User: The target is a BolA protein from Pasteurellaceae.

Target sequence: MEPKQIEEILVAALDADEIHVQGEGSHFGVIVVSDSIAALSPVKRQQVVYAPLTERDLFATGAIHALTIKVFSKEKWKNERLLNMVG

Starting nanobody, numbered sequentially along the chain: QVQLVESGGGLVQAGGSLRLSCAASGRTSGIIMMGWFRQAPGKEREFVAAINWSDGSTYYADSVKGRFTISRDNAKNTVYLQMNSLKPEDTAVYYCAAEVARSSRKPASSDVYWGQGTQVTVSS

In silico complex, binder last:
Amino acid sequence: MEPKQIEEILVAALDADEIHVQGEGSHFGVIVVSDSIAALSPVKRQQVVYAPLTERDLFATGAIHALTIKVFSKEKWKNERLLNMVG
Amino acid sequence: QVQLVESGGGLVQAGGSLRLSCAASGRTSGIIMMGWFRQAPGKEREFVAAINWSDGSTYYADSVKGRFTISRDNAKNTVYLQMNSLKPEDTAVYYCAAEVARSSRKPASSDVYWGQGTQVTVSS
Repeated sequence: MEPKQIEEILVAALDADEIHVQGEGSHFGVIVVSDSIAALSPVKRQQVVYAPLTERDLFATGAIHALTIKVFSKEKWKNERLLNMVG
Repeated sequence: QVQLVESGGGLVQAGGSLRLSCAASGRTSGIIMMGWFRQAPGKEREFVAAINWSDGSTYYADSVKGRFTISRDNAKNTVYLQMNSLKPEDTAVYYCAAEVARSSRKPASSDVYWGQGTQVTVSS
């Protein structure tokens, strides 16, 4: 599964200012920049991002084995973006 | 495609100064951030400094704060790193990086482009 395919799913489903997807094979990292999602509890943030992927059976089929999720407010993302782009 | 070309590296005595430049060319519309990273032999690449292209906000690694100054010339799509009070531990290859928006709709995404690197060697 390609990062761009995950990106397209999340772009369509989430209320976000930015979405960044990295990874290879079945291991992916997602960064979501959204004040509304960042205001949610840690558990709720996970659920919101997982939902559109679970609806597509991406975990059940093994297309995704591991997914890490980071959520930032717009203000916090200003300080973190370069550190997260390195790698 | 964005191309980044660094210059200004060299050999300098401890306590000395150098000024690095990085000029961006190609599809430079949409530059969000430009900055500098460095890599010493046997170490991982580390963040040095960055500048937000729209509002000029600057960010520094703790190890260089107070000694290095990042600046920009938006008209030339060029970023500068003034390095003062250099120490042997500053010896590294310095890389310019640019984050450039893909012109996609909300939510936005971006790509990072890297220069070839310029060697800075600080002798004691």

Reply: Every structure and binding verdict here comes from computation rather than experiment.

User: The binder's Tyr59, in CDR2, rests against the target's Asn79. Is predicted binding stronger or weaker with p.Tyr59Ile?

Reply: Stronger, so this mutant becomes the current lead. Ile59 still rests against Asn79. A compact, branched side chain may fit more easily, though the contacts don't explain the gain.

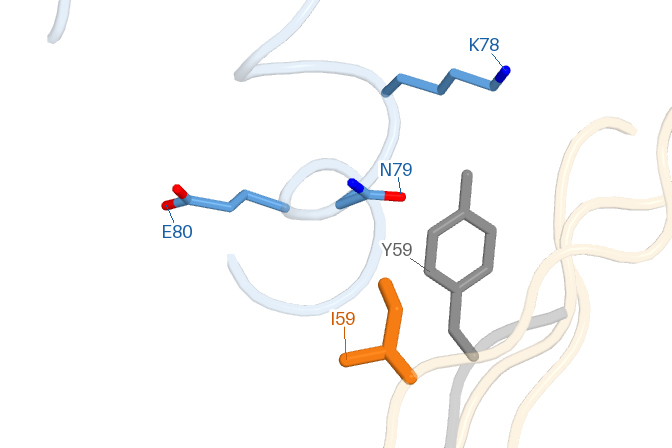
The binder's p.Tyr59Ile near the target's Lys78, Asn79 and Glu80, with the old side chain gray, the new one orange and target residues blue. In every panel, a dashed line is a polar contact in that particular model; the text goes by what most predictions agree on, which may be fewer bonds.

User: Ala108, in CDR3, forms backbone hydrogen bonds with the target's Asp17 and Ile19. How do you rate p.Ala108Leu for binding?

Reply: Neutral, by prediction, so the lead stays. Leucine keeps those bonds and also touches the target's Glu18. The pairing uses main-chain atoms, which may be why the side chain matters little here.

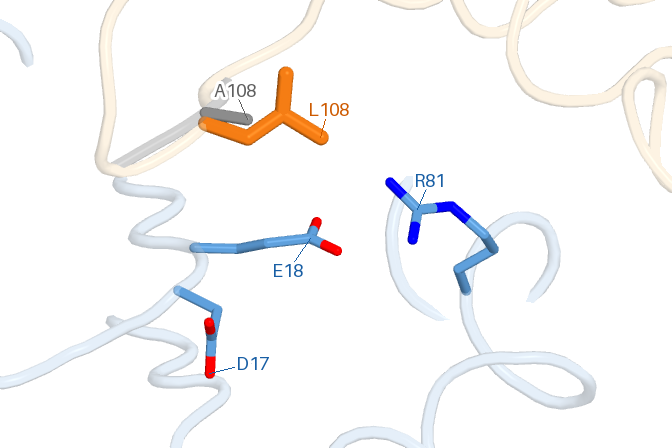
The site of p.Ala108Leu, with the target's Asp17, Glu18 and Arg81.

User: Val112, in CDR3, sits against the target's Met85 and Val86. Is p.Val112Phe predicted to be the better binder?

Reply: No, it is predicted worse and is dropped. The mutant has no reliable docking position. These neighbors are hydrophobic, but a rigid ring may be too bulky for the space.

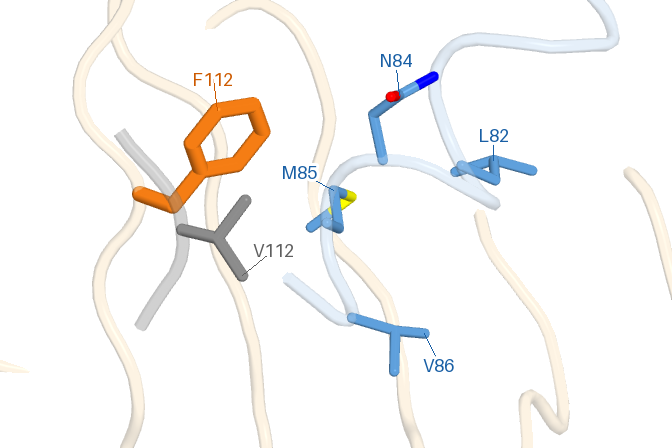
The site of p.Val112Phe, with the target's Leu82, Asn84, Met85 and Val86.

User: Asp55, in CDR2, forms a salt bridge with the target's Lys78, and Ala108 has its backbone pairing. Does p.Asp55Tyr/p.Ala108Asn make a weaker binder?

Reply: Yes, far weaker by prediction, so neither is kept. The complex cannot be placed with confidence. Losing the charge opposite Lys78 is a plausible cause, but the two effects can't be separated.

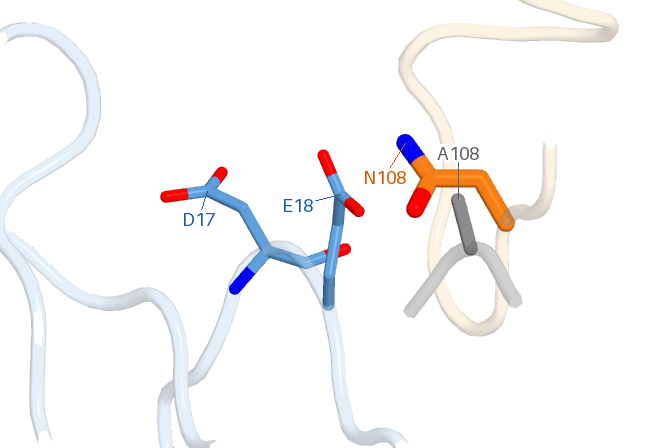
The site of p.Ala108Asn, with the target's Asp17 and Glu18.

User: In CDR3, Ala97 grazes the target's Leu82, and Arg105 forms a salt bridge with its Glu7. Does p.Ala97Tyr/p.Arg105Ser push affinity up or down?

Reply: Predicted affinity goes far down, and the lead stands. No dependable pose emerges. Tyrosine may crowd the base of the loop and serine cannot supply the charge, so either could be responsible.

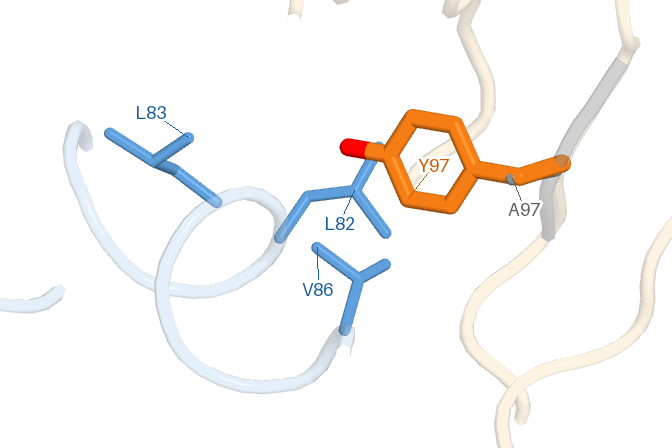
The p.Ala97Tyr substitution laid onto the earlier design's pose, with the target's Leu82, Leu83 and Val86.

User: Arg102, in CDR3, also forms a salt bridge with the target's Glu7. Stronger or weaker with p.Arg102Trp?

Reply: Weaker in the prediction, so arginine stays. The binding geometry becomes uncertain. Tryptophan is uncharged, which suggests that this acidic spot needs a positive partner more than a large surface.

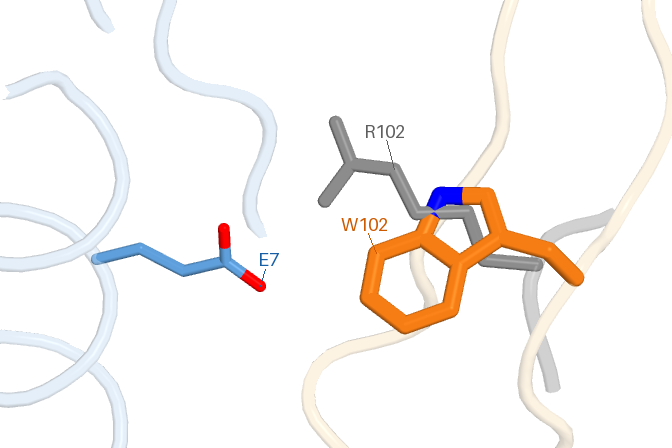
The p.Arg102Trp substitution laid onto the earlier design's pose, with the target's Glu7.

User: Met33, in CDR1, lies against the target's Arg81 and Leu82, while Asn52, in CDR2, only brushes its Lys78. How do you rate p.Met33Phe/p.Asn52Phe?

Reply: Beneficial, by prediction, and this becomes the current lead. Phe33 keeps both contacts and adds the target's Met85, while Phe52 lies against Lys78 and Arg81. Aromatic rings suit the long aliphatic stems of lysine and arginine, so the pair probably covers this helix better, though neither can be credited alone. The framework adjusts too: the binder's Glu44 and Arg45 reach the target's Gly87, while its Phe47 leaves the target's Leu83.

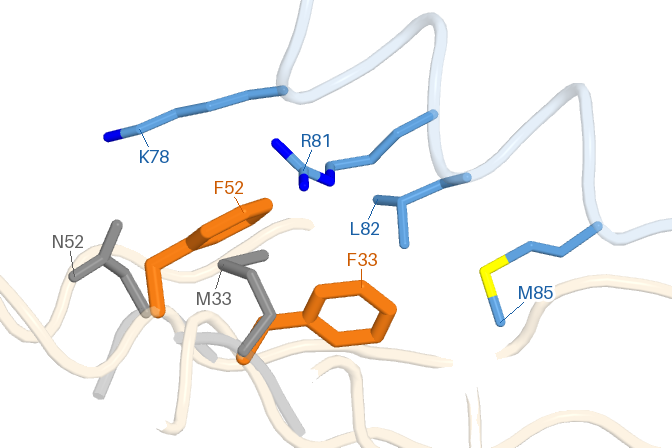
The sites of p.Met33Phe/p.Asn52Phe, with the old binder laid onto the new pose beside the target's Lys78, Arg81, Leu82 and Met85.

User: In this lead, Ala108 still pairs with the backbone of the target's Asp17 and Ile19. Is p.Ala108Leu predicted to be better now?

Reply: No, it is predicted worse, so alanine stays. The backbone bonds remain, but leucine makes no contact with the target's Glu18 this time. It may be adding bulk for no return, although the contacts don't fully explain the drop.

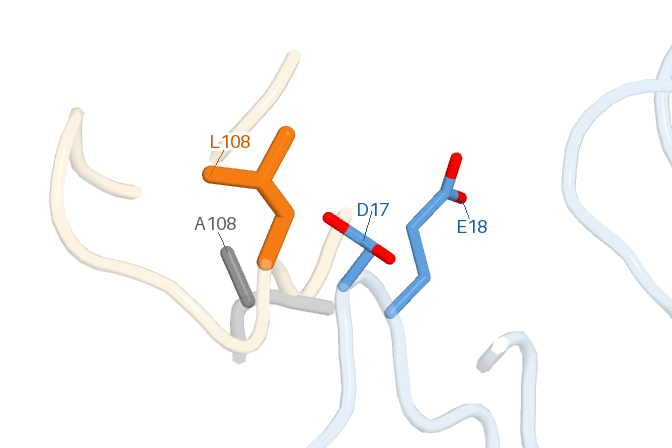
The site of p.Ala108Leu, with the target's Asp17 and Glu18.

User: Pro107, in CDR3, nestles among the target's Val11, Ala16, Asp17, Glu18 and Ile19. Does p.Pro107Leu weaken binding?

Reply: Yes, predicted binding is far weaker, and proline is retained. Leucine leaves that pocket and touches only the target's Glu7. The binder also loses its hold on Gly87, and its Phe52 parts from Arg81. Proline's compact ring probably both fills the hollow and shapes the loop for the neighboring backbone pairing.

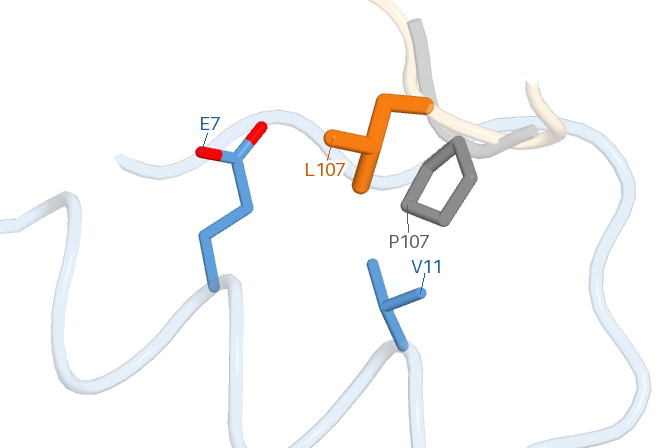
The site of p.Pro107Leu, with the old binder laid onto the new pose beside the target's Glu7 and Val11.

User: Ser109, in CDR3, hydrogen-bonds to the backbone of the target's Ile19. Up or down with p.Ser109Asp?

Reply: Down, by prediction, so it is not kept. Aspartate finds no stable partner, and the contacts with Gly87 and between Phe52 and the target's Arg81 disappear. A negative charge probably sits poorly near the target's Glu7 and Glu18, and it cannot donate a hydrogen bond as a hydroxyl can.

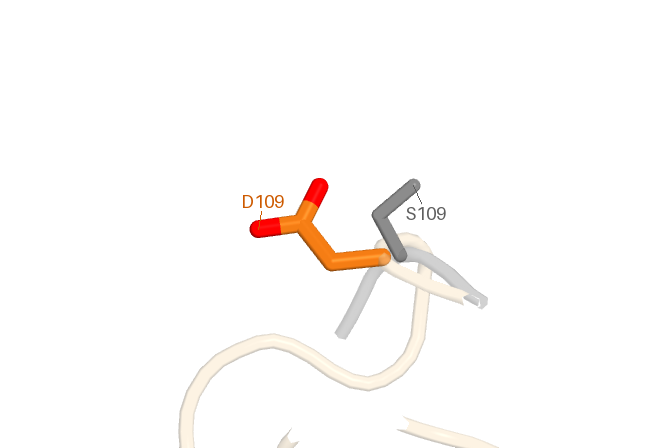
The site of p.Ser109Asp, with the old binder laid onto the new pose and no target residue close enough to draw.

User: Ser110, in CDR3, makes only glancing contact with the target's His20 and Arg81. Stronger or weaker with p.Ser110Thr?

Reply: Predicted stronger, making this the current lead. Thr110 settles against His20. The extra methyl group likely fills a small gap while the hydroxyl remains available.

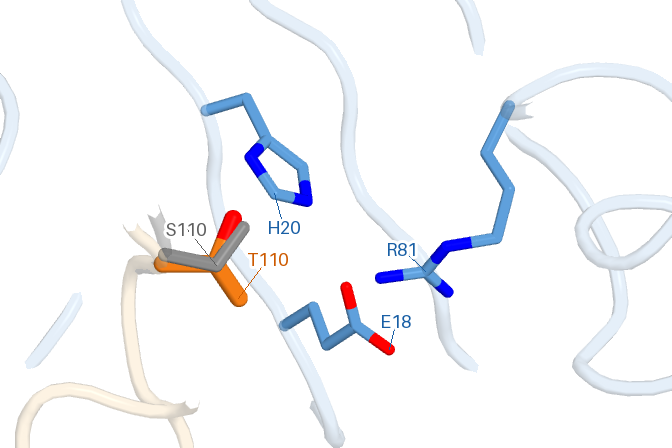
The site of p.Ser110Thr, with the target's Glu18, His20 and Arg81.

User: Glu99, in CDR3, forms a salt bridge with the target's Arg81 but lies near the like charge of its Glu18. How do you rate p.Glu99Tyr?

Reply: Very harmful in the prediction, so glutamate stays. Tyrosine hydrogen-bonds to the target's Glu18, His20 and Trp77 and leans on Glu18 and Arg81. However, the salt bridge goes, as do the Gly87 contacts and the bond from the binder's Ser109 to Ile19. The new contacts apparently cannot repay the lost charge pairing and the disturbance around it.

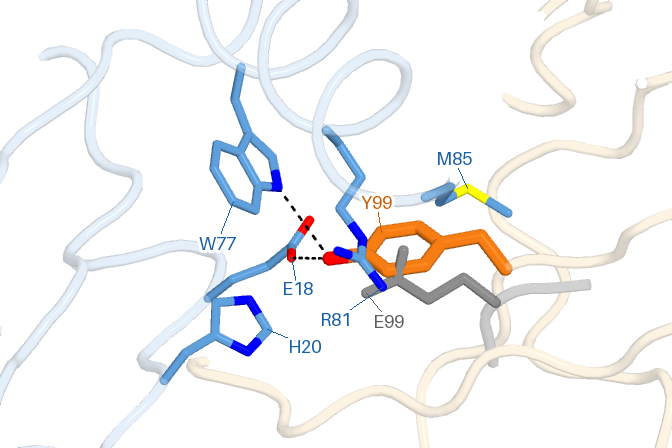
The site of p.Glu99Tyr, with the target's Glu18, His20, Trp77, Arg81 and Met85.

User: Asp55 and Arg102 form salt bridges with the target's Lys78 and Glu7, respectively. Is p.Asp55Phe/p.Arg102Lys predicted to be better?

Reply: No, it is predicted far worse and is discarded. No trustworthy arrangement is found. Lysine keeps its position positive, whereas phenylalanine removes a charge. That makes Asp55 the natural suspect, as in the earlier pair, but it is not changed alone in either.

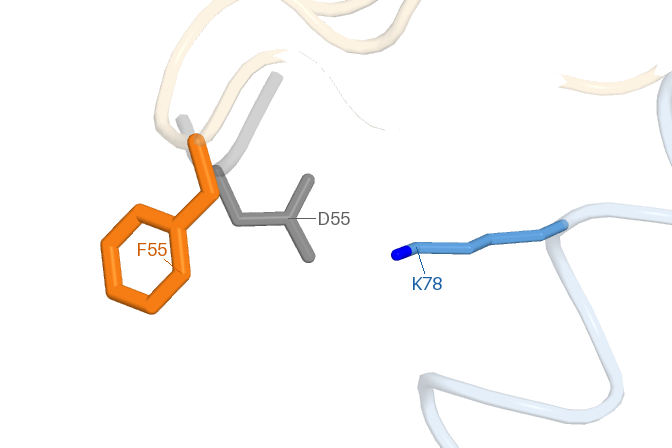
The p.Asp55Phe substitution laid onto the earlier design's pose, with the target's Lys78.

User: In CDR3, Lys106 lies against the target's Asp17 in a salt bridge, and Thr110 touches its His20. Does p.Lys106Tyr/p.Thr110Tyr make a weaker binder?

Reply: Yes, predicted binding is far weaker, and the lead holds. The binder shifts: Tyr106 meets the target's Gly23, Phe28 and Gly29, and Tyr110 meets its Trp77 and Arg81. Both original partners are abandoned. The lost charge, the added bulk or both may dislodge the loop.

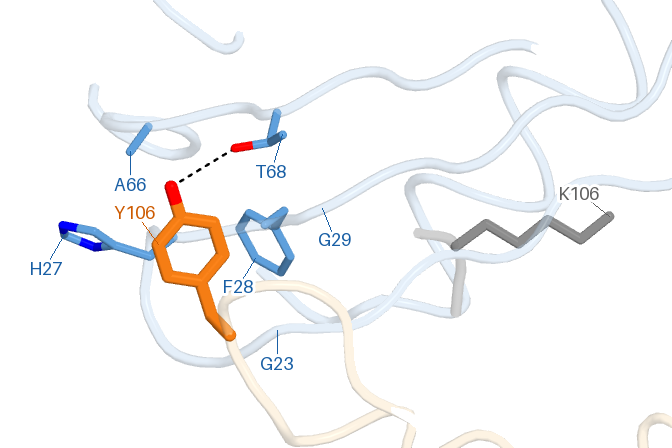
The site of p.Lys106Tyr, with the old binder laid onto the new pose beside target residues including Gly23, Phe28 and Gly29.

User: Ala108 has its backbone pairing, and Ser109 now touches the target's Glu7, hydrogen-bonding to it and to the Ile19 backbone. Up or down with p.Ala108Leu/p.Ser109Thr?

Reply: Predicted affinity goes up, and this becomes the current lead. Leu108 keeps the pairing and touches the target's Glu18. Thr109 rests against Glu7 without serine's hydrogen bonds, and the Gly87 contacts are lost. Closer packing along the strand may compensate. Leucine alone gives no gain in earlier leads, but Thr110 has arrived since, so Thr109 can't simply take the credit.

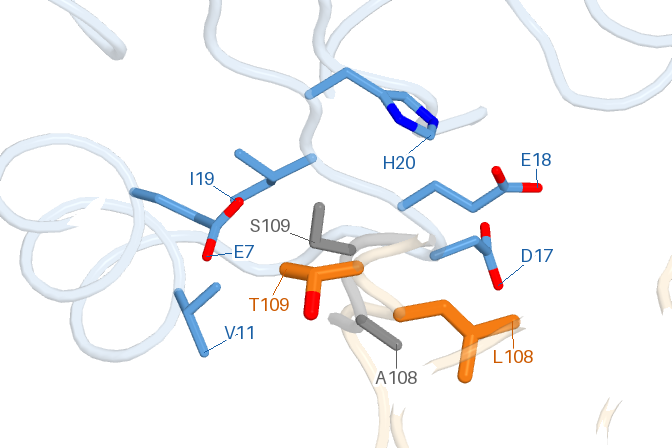
The sites of p.Ala108Leu/p.Ser109Thr, with the target's Glu7, Val11 and Asp17 through His20.

User: Val112 touches the target's Met85. Stronger or weaker with p.Val112Lys?

Reply: Neither; it is predicted about equal, so valine stays. Lysine keeps the Met85 contact and hydrogen-bonds to the backbone of the target's Asn84. A few contacts appear elsewhere, with no net benefit. Its flexible chain may find room where phenylalanine's ring could not.

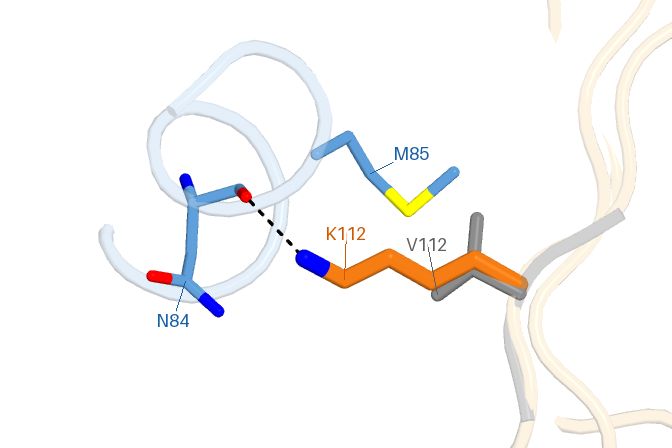
The site of p.Val112Lys, with the target's Asn84 and Met85.

User: Phe52 lies against the target's Lys78 and Arg81, and Ile59 now touches its Lys78 and Leu82. How do you rate p.Phe52Trp/p.Ile59Tyr?

Reply: Very harmful, by prediction, so neither is adopted. Trp52 retains only Arg81 and Tyr59 only Leu82. The binder's Asp55 and Ser57 also lose their salt bridge and hydrogen bond to Lys78. One or both larger rings probably disrupt the cradle around that lysine.

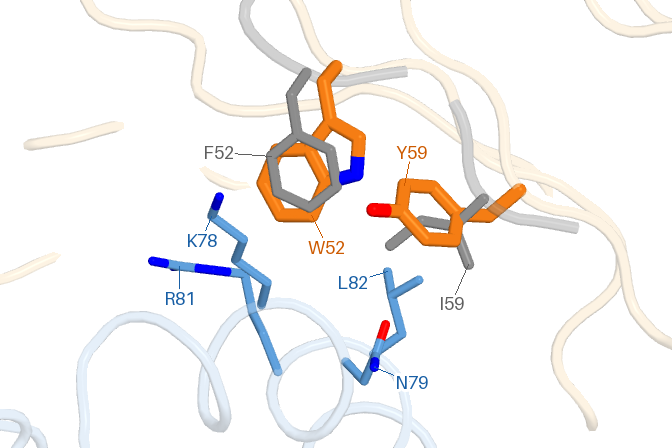
The sites of p.Phe52Trp/p.Ile59Tyr, with the target's Lys78, Asn79, Arg81 and Leu82.

User: With Phe52 against the target's Lys78 and Arg81, is p.Phe52Met alone predicted to be better?

Reply: No, it is predicted far worse, and phenylalanine remains. Methionine makes no lasting contact, and the binder's Asp55, Ser57 and Ile59 all let go of Lys78. Hydrophobicity alone seems insufficient: a flat ring of this size probably holds the lysine where its other partners can reach it.

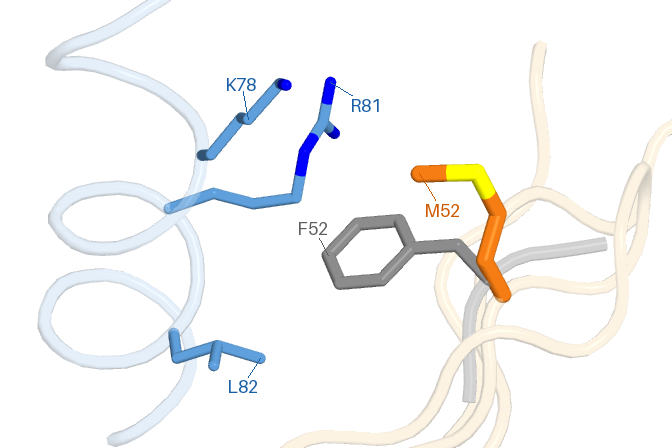
The site of p.Phe52Met, with the target's Lys78, Arg81 and Leu82.

User: Which design comes out best, and what does this target want from a binder?

Reply: The best carries p.Met33Phe/p.Asn52Phe/p.Tyr59Ile/p.Ala108Leu/p.Ser109Thr/p.Ser110Thr. It is predicted to bind far better than the starting nanobody, with a confidently modelled interface.

Final sequence: QVQLVESGGGLVQAGGSLRLSCAASGRTSGIIFMGWFRQAPGKEREFVAAIFWSDGSTIYADSVKGRFTISRDNAKNTVYLQMNSLKPEDTAVYYCAAEVARSSRKPLTTDVYWGQGTQVTVSS

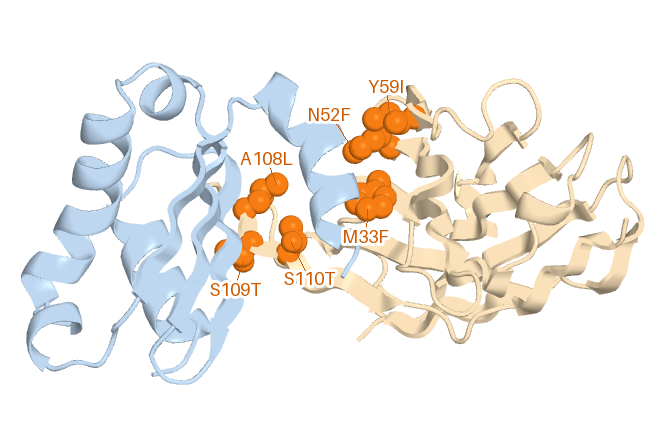
The whole final complex, with the target pale blue, the binder pale orange and side chains that differ from the start as orange spheres.

On the target's helix from Lys78 to Met85, the predictions favor fitted hydrophobic side chains: Phe33 against Arg81, Leu82 and Met85, Phe52 against Lys78 and Arg81, and Ile59 against Lys78 and Leu82. The binder's Ser57 adds a hydrogen bond to Lys78, and its framework Phe37, Phe47 and Trp114 extend the nonpolar surface.

Along the target's strand from Asp17 to His20, they favor Pro107 in its pocket, backbone pairing at binder position 108, and small hydroxyl-bearing residues at 109 and 110. Leucine at 108 appears in an improved design only alongside both threonines.

Around these patches, they favor keeping complementary charges: the binder's Asp55, Glu99, Arg102 and Lys106 face the target's Lys78, Arg81, Glu7 and Asp17, respectively. The evidence is most direct for Glu99 and Arg102, each changed alone.

The predictions argue against trading those charges for aromatic rings, replacing Pro107 with leucine or Phe52 with methionine, and placing an acid at binder position 109 or a bulky ring at 112.